# Designing a minibinder against a Cellulomonas DUF306 protein

The target is a DUF306 domain-containing protein from Cellulomonas, and its sequence here may represent just one domain.

Target sequence: MRAGARAHGIRRAVRAGGAAATVLVVAACGTDSEAGFGMPTQQSVGQVPGERSDVEGVLRVEANGCFTLELDDGTRPWVVWPAGTTMDAEAAVLGTTRATDGDRLAGRGVLVDASALPGWENADSYAHAFGAFCDAEAVGVVALDEVDRR

Starting binder, 70 residues: QGMDYEEEYLYIIKEAEELLEITKDEKAKRFLRVEKKLVIEAFESGDYERFEQERQSMMYEMKKIKELMQ

The predicted pose of the binder on its target:
């Protein structure tokens, strides 16, 4: 159910019913960057489905701000980053790794069509709106589980 | 205090609405609308750390869209 990523904070009430009642309201704490650094992130390893492989290429910042990974075969799929990736100016930052246009990246992930992205079927989802803006239907997606700069 | 979240919120919403009025690229417009909704949601929920992250991302993306229009 992809809609859950967009729709609801989690609120649970434990009913008072003859026991001491504690009403707990569990607010979802933002743990992964859902913010558009110019690309979405996976919330966990494997969120984007598919067979994992080693991935290597040159990071490109396109004119519209989208990040793509230029592979050795000349294709430039749109990057969906590991959880925790943030933006600093025109750089992607994950842990101690800082990557910008022209840097060579190596890691593990999956190459998929845009339609494989969780939530893609909803045109108003973050993945669909961002991916369409970044031409992911034409260029594909590389979803990274881990990445480092060489 | 130096951090007036309501002022920043009103500013970026105004900027986003102005950009939406002049942007012709339908994919850019849909993306901007989704980003605007995320900024609104973060601000209204009181999650100001997320609000700042969403606001900064949206400012970056609006800058890039404006540059392409020139």
């Amino acid at each position: 159910m992809r809609a859950g990523a967009r729709a609801h904070g989690i609120r649970r009430a434990v009913r008072a019913g003859g026991a001491a009642a504690t009403v707990l309201v569990v607010a979802a704490c933002g743990t992964d960057s859902e913010a558009g650094f110019g690309m979405p992130t996976q919330q966990s390893v494997g969120q984007v489905p598919g067979e994992r492989s080693d991935v290597e290429g040159v990071l490109r910042v396109e004119a519209n701000g989208c990040f793509t990974l230029e592979l050795d075969d000349g294709t430039r799929p749109w990057v969906v980053w590991p959880a925790g990736t943030t933006m600093d100016a025109e750089a992607a930052v994950l842990g101690t790794t800082r990557a910008t246009d022209g840097d060579r990246l190596a890691g593990r992930g999956v190459l998929v069509d845009a339609s494989a992205l969780p939530g893609w079927e909803n045109a108003d989802s973050y993945a669909h709106a961002f991916g369409a803006f970044c031409d992911a239907e034409a260029v594909g997606v590389v979803a990274l589980d881990e990445v480092d700069r060489r | 205090q130096g951090m007036d979240y309501e002022e920043e919120y009103l500013y970026i919403i105004k900027e986003a609405e102005e950009l939406l009025e002049i942007t012709k690229d339908e994919k850019a417009k849909r993306f901007l609308r989704v980003e605007k909704k995320l900024v609104i949601e973060a601000f209204e929920s009181g999650d100001y750390e997320r609000f700042e992250q969403e606001r900064q991302s949206m400012m970056y993306e609006m800058k890039k869209i404006k540059e392409l229009m020139q």

The site includes a helical surface bearing the target's Y126, A129, F130 and F133, with D124 nearby. Beside it lie strand and loop residues, including F37, A63, N64, G65, M87 and E90. The binder approaches with its second and third helices.

Every structure here is modelled, and every effect on binding is computed rather than measured. Each mutant carries one substitution and is compared with the parent, the best design so far.

## E to N at position 35

Does predicted binding go up, go down or stay flat? It stays flat, so the parent is unchanged. In the binder's second helix, E35 only grazes the target's Y126, and asparagine does the same. The binder's V34 gains contact with the target's D124, to no evident benefit.

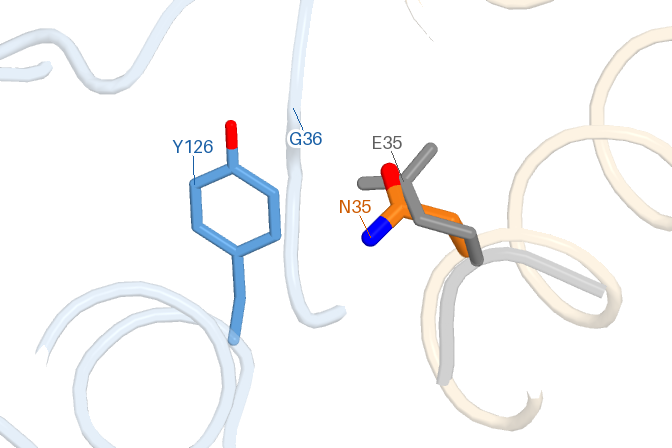
E to N at binder position 35 near target G36 and Y126, with the old side chain gray, the new one orange and target residues blue. Only one of the repeated predictions is pictured each time, with dashes for its possible hydrogen bonds; the discussion ignores those that don't recur across predictions.

## F to Q at position 31

Should we prioritize this mutant? No, predicted binding falls sharply. The binder's F31, in the second helix, rests against the target's F130 and F133. Glutamine reaches both, but the binder moves and its I65 loses the target's F133. A polar amide is probably a poor replacement for a ring among other rings.

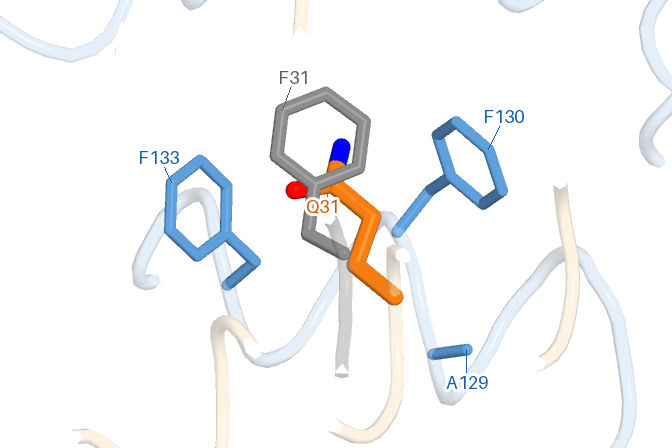
F to Q at binder position 31, with target A129, F130 and F133.

## F to N at position 31

Is the shorter amide a gain, a loss or a wash? It is a large predicted loss. No reliable bound arrangement emerges, so we have no new contacts to compare with those of phenylalanine.

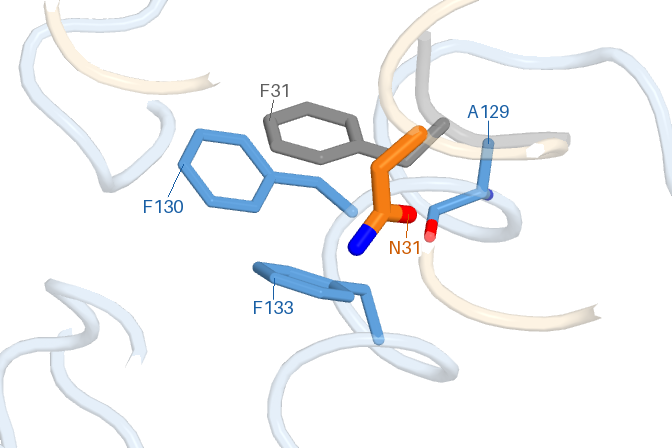
F to N at binder position 31, laid onto the parent's pose, with target A129, F130 and F133.

## K to V at position 64

Do we expect tighter or looser binding? Much looser. From the third helix, the binder's K64 lies against the target's N64 and G65 and forms a salt bridge with E90. Valine keeps only N64, and the binder repositions. Losing both reach and positive charge likely explains the cost.

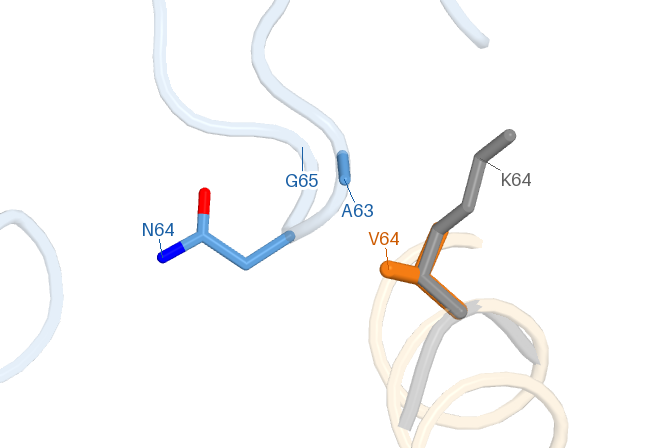
K to V at binder position 64, with the parent laid onto the new pose, beside target A63, N64 and G65.

## A to M at position 28

Suppose someone claims this impairs recognition of the target. Is that true? By the prediction, yes. Alanine in the second helix touches the target's F133, and so does methionine, but the binder sits differently. There may be little room here for a longer side chain.

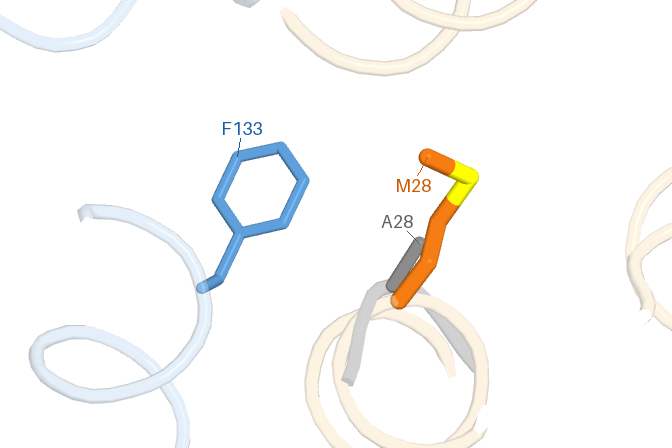
A to M at binder position 28, with the parent laid onto the new pose, beside target F133.

## F to H at position 31

Does histidine send predicted binding up or down, or leave it flat? Down. Its ring still meets the target's F130 and F133, but it is smaller and more polar than phenylalanine and presumably fits them less well. The binder resettles, and new contacts, including a hydrogen bond from its Y60 to the target's E90, do not compensate.

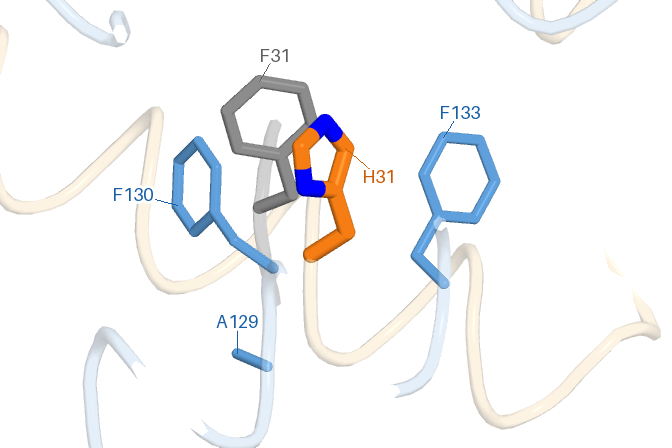
F to H at binder position 31, with target A129, F130 and F133.

## Y to R at position 60

Does this mutant deserve priority? No, it is predicted to bind more weakly. The binder's Y60, in the third helix, lies across the target's G65, M87 and E90 and hydrogen-bonds to the G65 backbone. Arginine retains only M87. As the binder moves, its R30 also loses the target's A129 and the salt bridge to D124. A flexible chain seems unable to replace the broad ring.

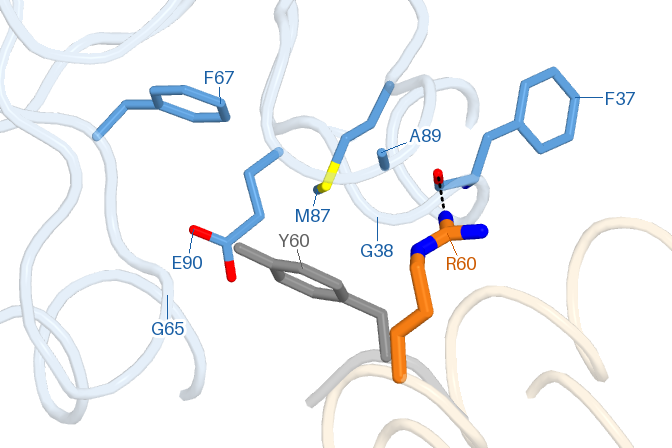
Y to R at binder position 60, with target residues including G65, M87 and E90.

## E to D at position 61

Is shortening this acid a gain, a loss or a wash? A predicted loss. In the third helix, E61 only brushes the target's F37 and F130. Aspartate makes firmer contact with F37, but the binder shifts and its R30 leaves the target's A129. Holding a negative charge close to this nonpolar surface may be costly.

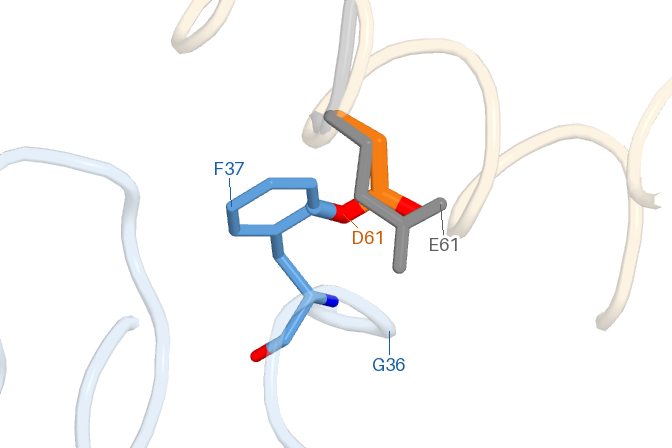
E to D at binder position 61, with the parent laid onto the new pose, beside target G36 and F37.

## F to A at position 31

Does alanine make modelled binding tighter or looser? Looser. With the binder repositioned, it still touches the target's F130 and F133, but a methyl group offers far less surface than a ring. It costs less than either amide, so size alone cannot explain this position.

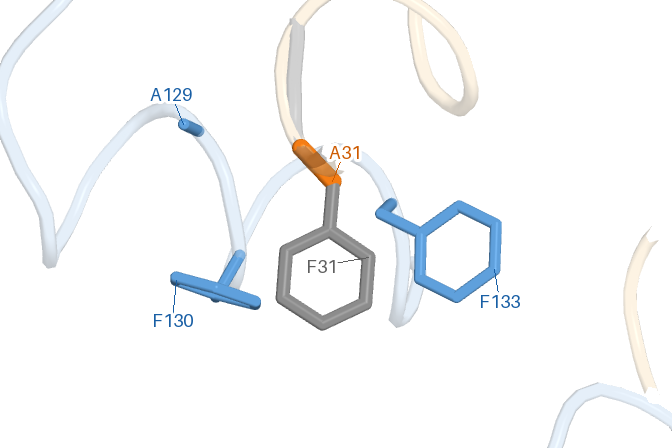
F to A at binder position 31, with the parent laid onto the new pose, beside target A129, F130 and F133.

## L to K at position 68

Is it true that this substitution impairs recognition? Yes, and severely in the model. Near the end of the third helix, L68 nestles against the target's A63 and N64. Lysine merely skims N64, and the binder is displaced. That loop appears to prefer a compact, nonpolar partner.

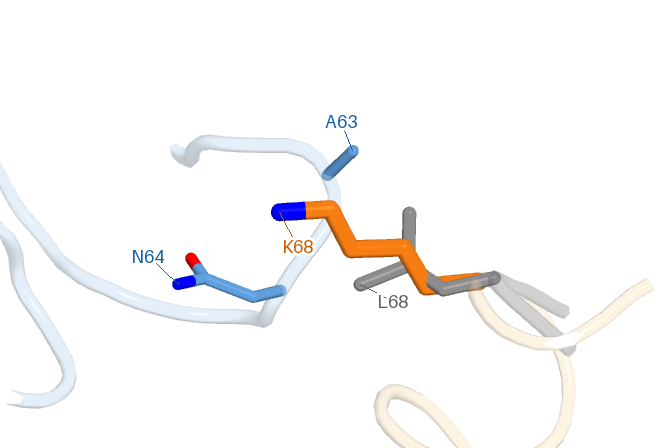
L to K at binder position 68, with target A63 and N64.

## Y to T at position 60

Is predicted binding up, down or flat with threonine? Down. Like arginine, it keeps the target's M87 but loses G65 and E90, and the binder moves. Two very different replacements give up the same contacts, which points toward the ring's shape.

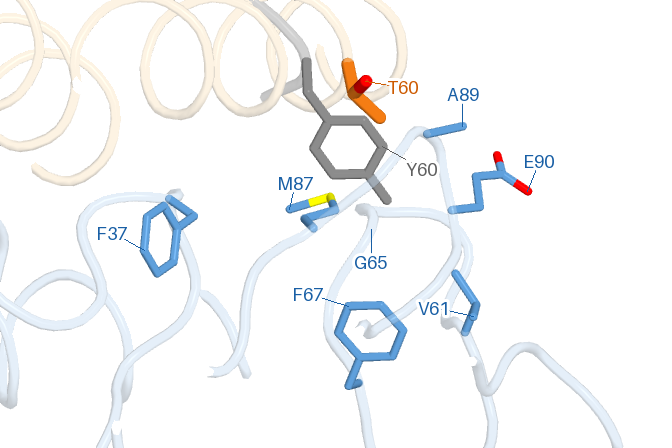
Y to T at binder position 60, with target residues including G65, M87 and E90.

## E to I at position 61

Should we put this mutant forward? Yes, predicted binding rises, and it becomes the parent. Where glutamate only skirted the target's F37 and F130, isoleucine sits against F133. The binder resettles, bringing its Q53 to the target's F37, while its Y60 reaches A89 and hydrogen-bonds to E90. Those changes also appear with histidine at position 31, so the likelier cause is removing a charge beside the aromatic patch.

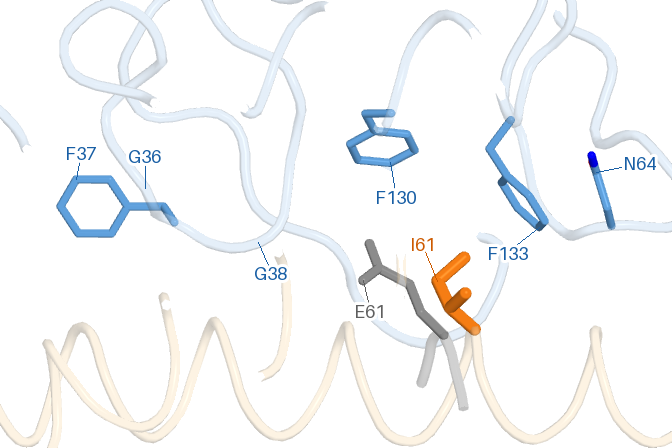
E to I at binder position 61, with target residues including F37, F130 and F133.

## I to Q at position 61

Is this a gain, a loss or a wash? A predicted wash, so isoleucine stays. Glutamine trades firm contact with the target's F133 for light touches on N64, G65, M87, F130 and F133. Since it resembles glutamate without the charge, being neutral may matter more here than being hydrophobic.

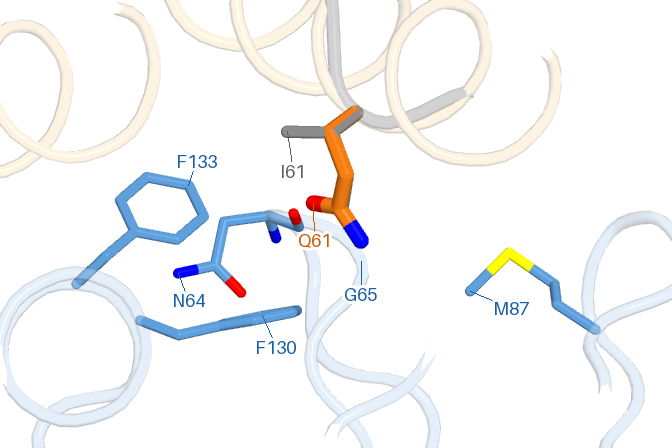
I to Q at binder position 61, with target N64, G65, M87, F130 and F133.

## L to Y at position 38

Should we expect a tighter or a looser grip? Neither, really, and the parent keeps leucine. Both side chains reach from the second helix to the target's Y126. Tyrosine also meets the target's A35, but the added contact brings no clear advantage.

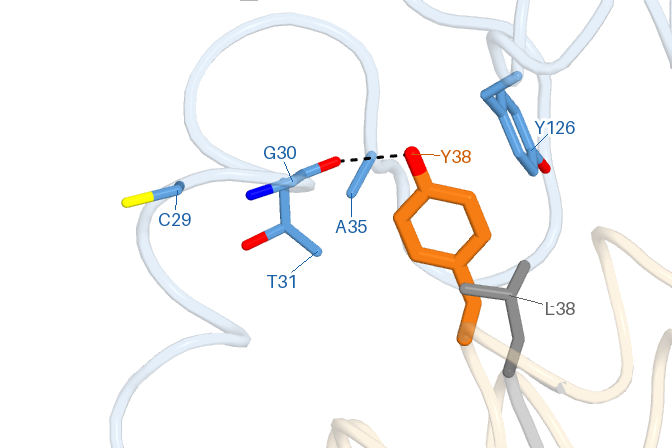
L to Y at binder position 38, with target residues including A35 and Y126.

## K to F at position 27

Would it be true to say this harms recognition? In the prediction, it would. Lysine and phenylalanine both contact the target's A132 from the second helix. Elsewhere, the binder's Y60 loses the target's A89 and its I61 loses F133, so the ring may disturb the wider fit.

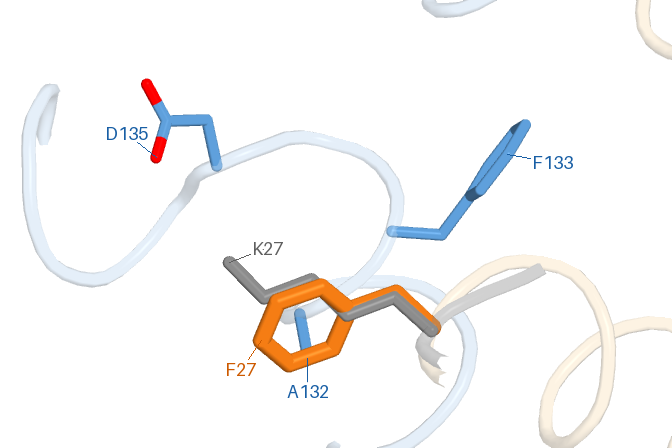
K to F at binder position 27, with target A132, F133 and D135.

## Y to F at position 60

Without the hydroxyl, does predicted binding rise, fall or hold? It holds, and tyrosine stays. Phenylalanine loses the target's A89 and the hydrogen bond to E90 but still covers G65, M87 and E90. Together with the arginine and threonine mutants, this suggests that the ring does most of the work.

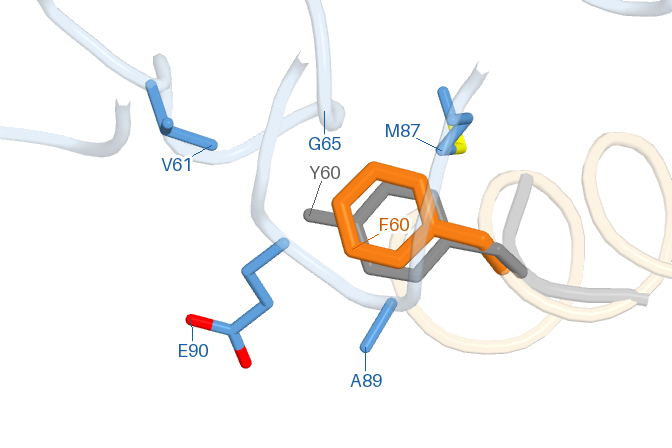
Y to F at binder position 60, with target V61, G65, M87, A89 and E90.

## F to W at position 31

Is a larger ring worth prioritizing? No, predicted binding drops steeply. Tryptophan meets the target's A129, F130 and F133, just as phenylalanine does in this parent. But the binder shifts, and despite some new contacts, its I61 loses the target's F133 and its Y60 loses A89. The extra bulk probably spoils a close fit.

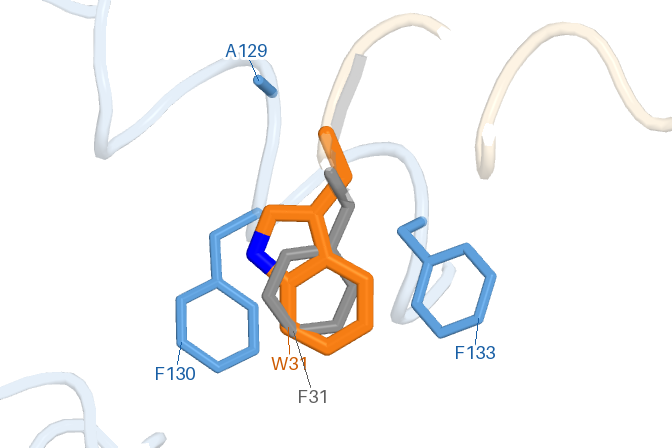
F to W at binder position 31, with target A129, F130 and F133.

## F to E at position 31

Do we gain, lose or break even? The model says we lose. Glutamate keeps the target's F130 and F133 but not A129, and in the altered arrangement the binder's I61 and I65 both leave F133. A charge likely suits this patch poorly, though the contacts do not explain why glutamine costs more in the earlier parent.

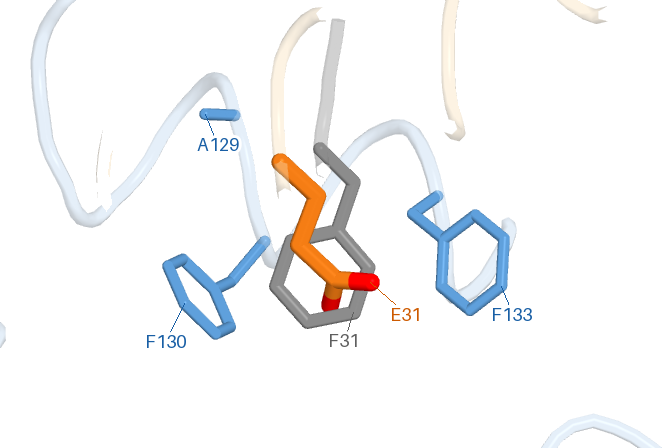
F to E at binder position 31, with target A129, F130 and F133.

## E to M at position 35

Is modelled binding tighter or looser? Tighter, and this mutant becomes the parent. Glutamate grazes the target's Y126, whereas methionine has no consistent target contact, although the binder's I61 now reaches the target's G65. The contacts do not really explain the gain. Charge removal alone is a doubtful reason, since asparagine makes no clear difference in the earlier parent.

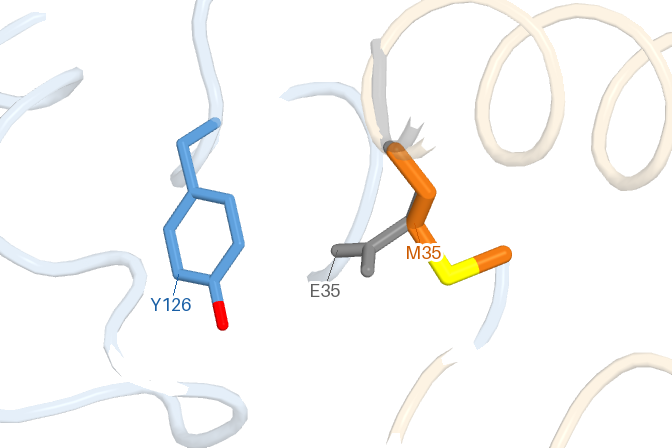
E to M at binder position 35, with target Y126.

## What this target wants from a binder

The best design carries E to I at position 61 and E to M at position 35. It is predicted to bind far better than the starting design, with a confidently modelled interface.

Final binder: QGMDYEEEYLYIIKEAEELLEITKDEKAKRFLRVMKKLVIEAFESGDYERFEQERQSMMYIMKKIKELMQ

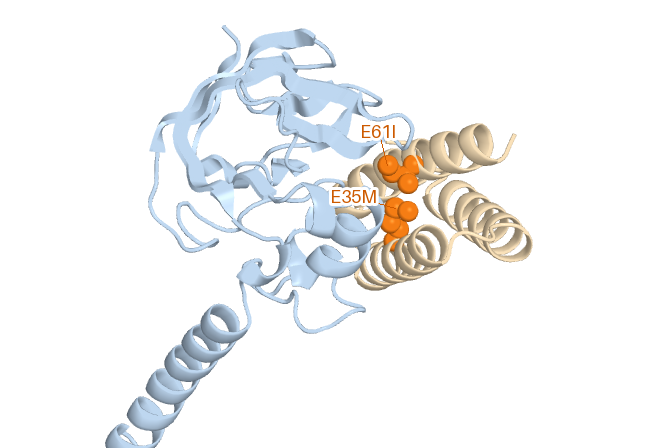
The whole final complex, with the target pale blue, the binder pale orange and side chains that differ from the start as orange spheres.

The predictions favor phenylalanine at binder position 31, against the target's A129, F130 and F133. Every replacement tried, whether smaller, larger, polar or charged, fares worse. Around that patch they favor a small residue at binder position 28 and a neutral one, isoleucine or glutamine, at 61.

Along the binder's third helix, they favor tyrosine or phenylalanine at 60 over the target's G65 and M87, lysine at 64 to pair with the target's E90, and leucine at 68 against the target's A63 and N64. Binder position 38 accepts leucine or tyrosine, and methionine is preferred at 35 for reasons that remain unclear.

The predictions argue against acids at binder positions 31 and 61, extra bulk at 27, 28 or 31, and giving up the ring at 60, the long positive side chain at 64 or the nonpolar one at 68.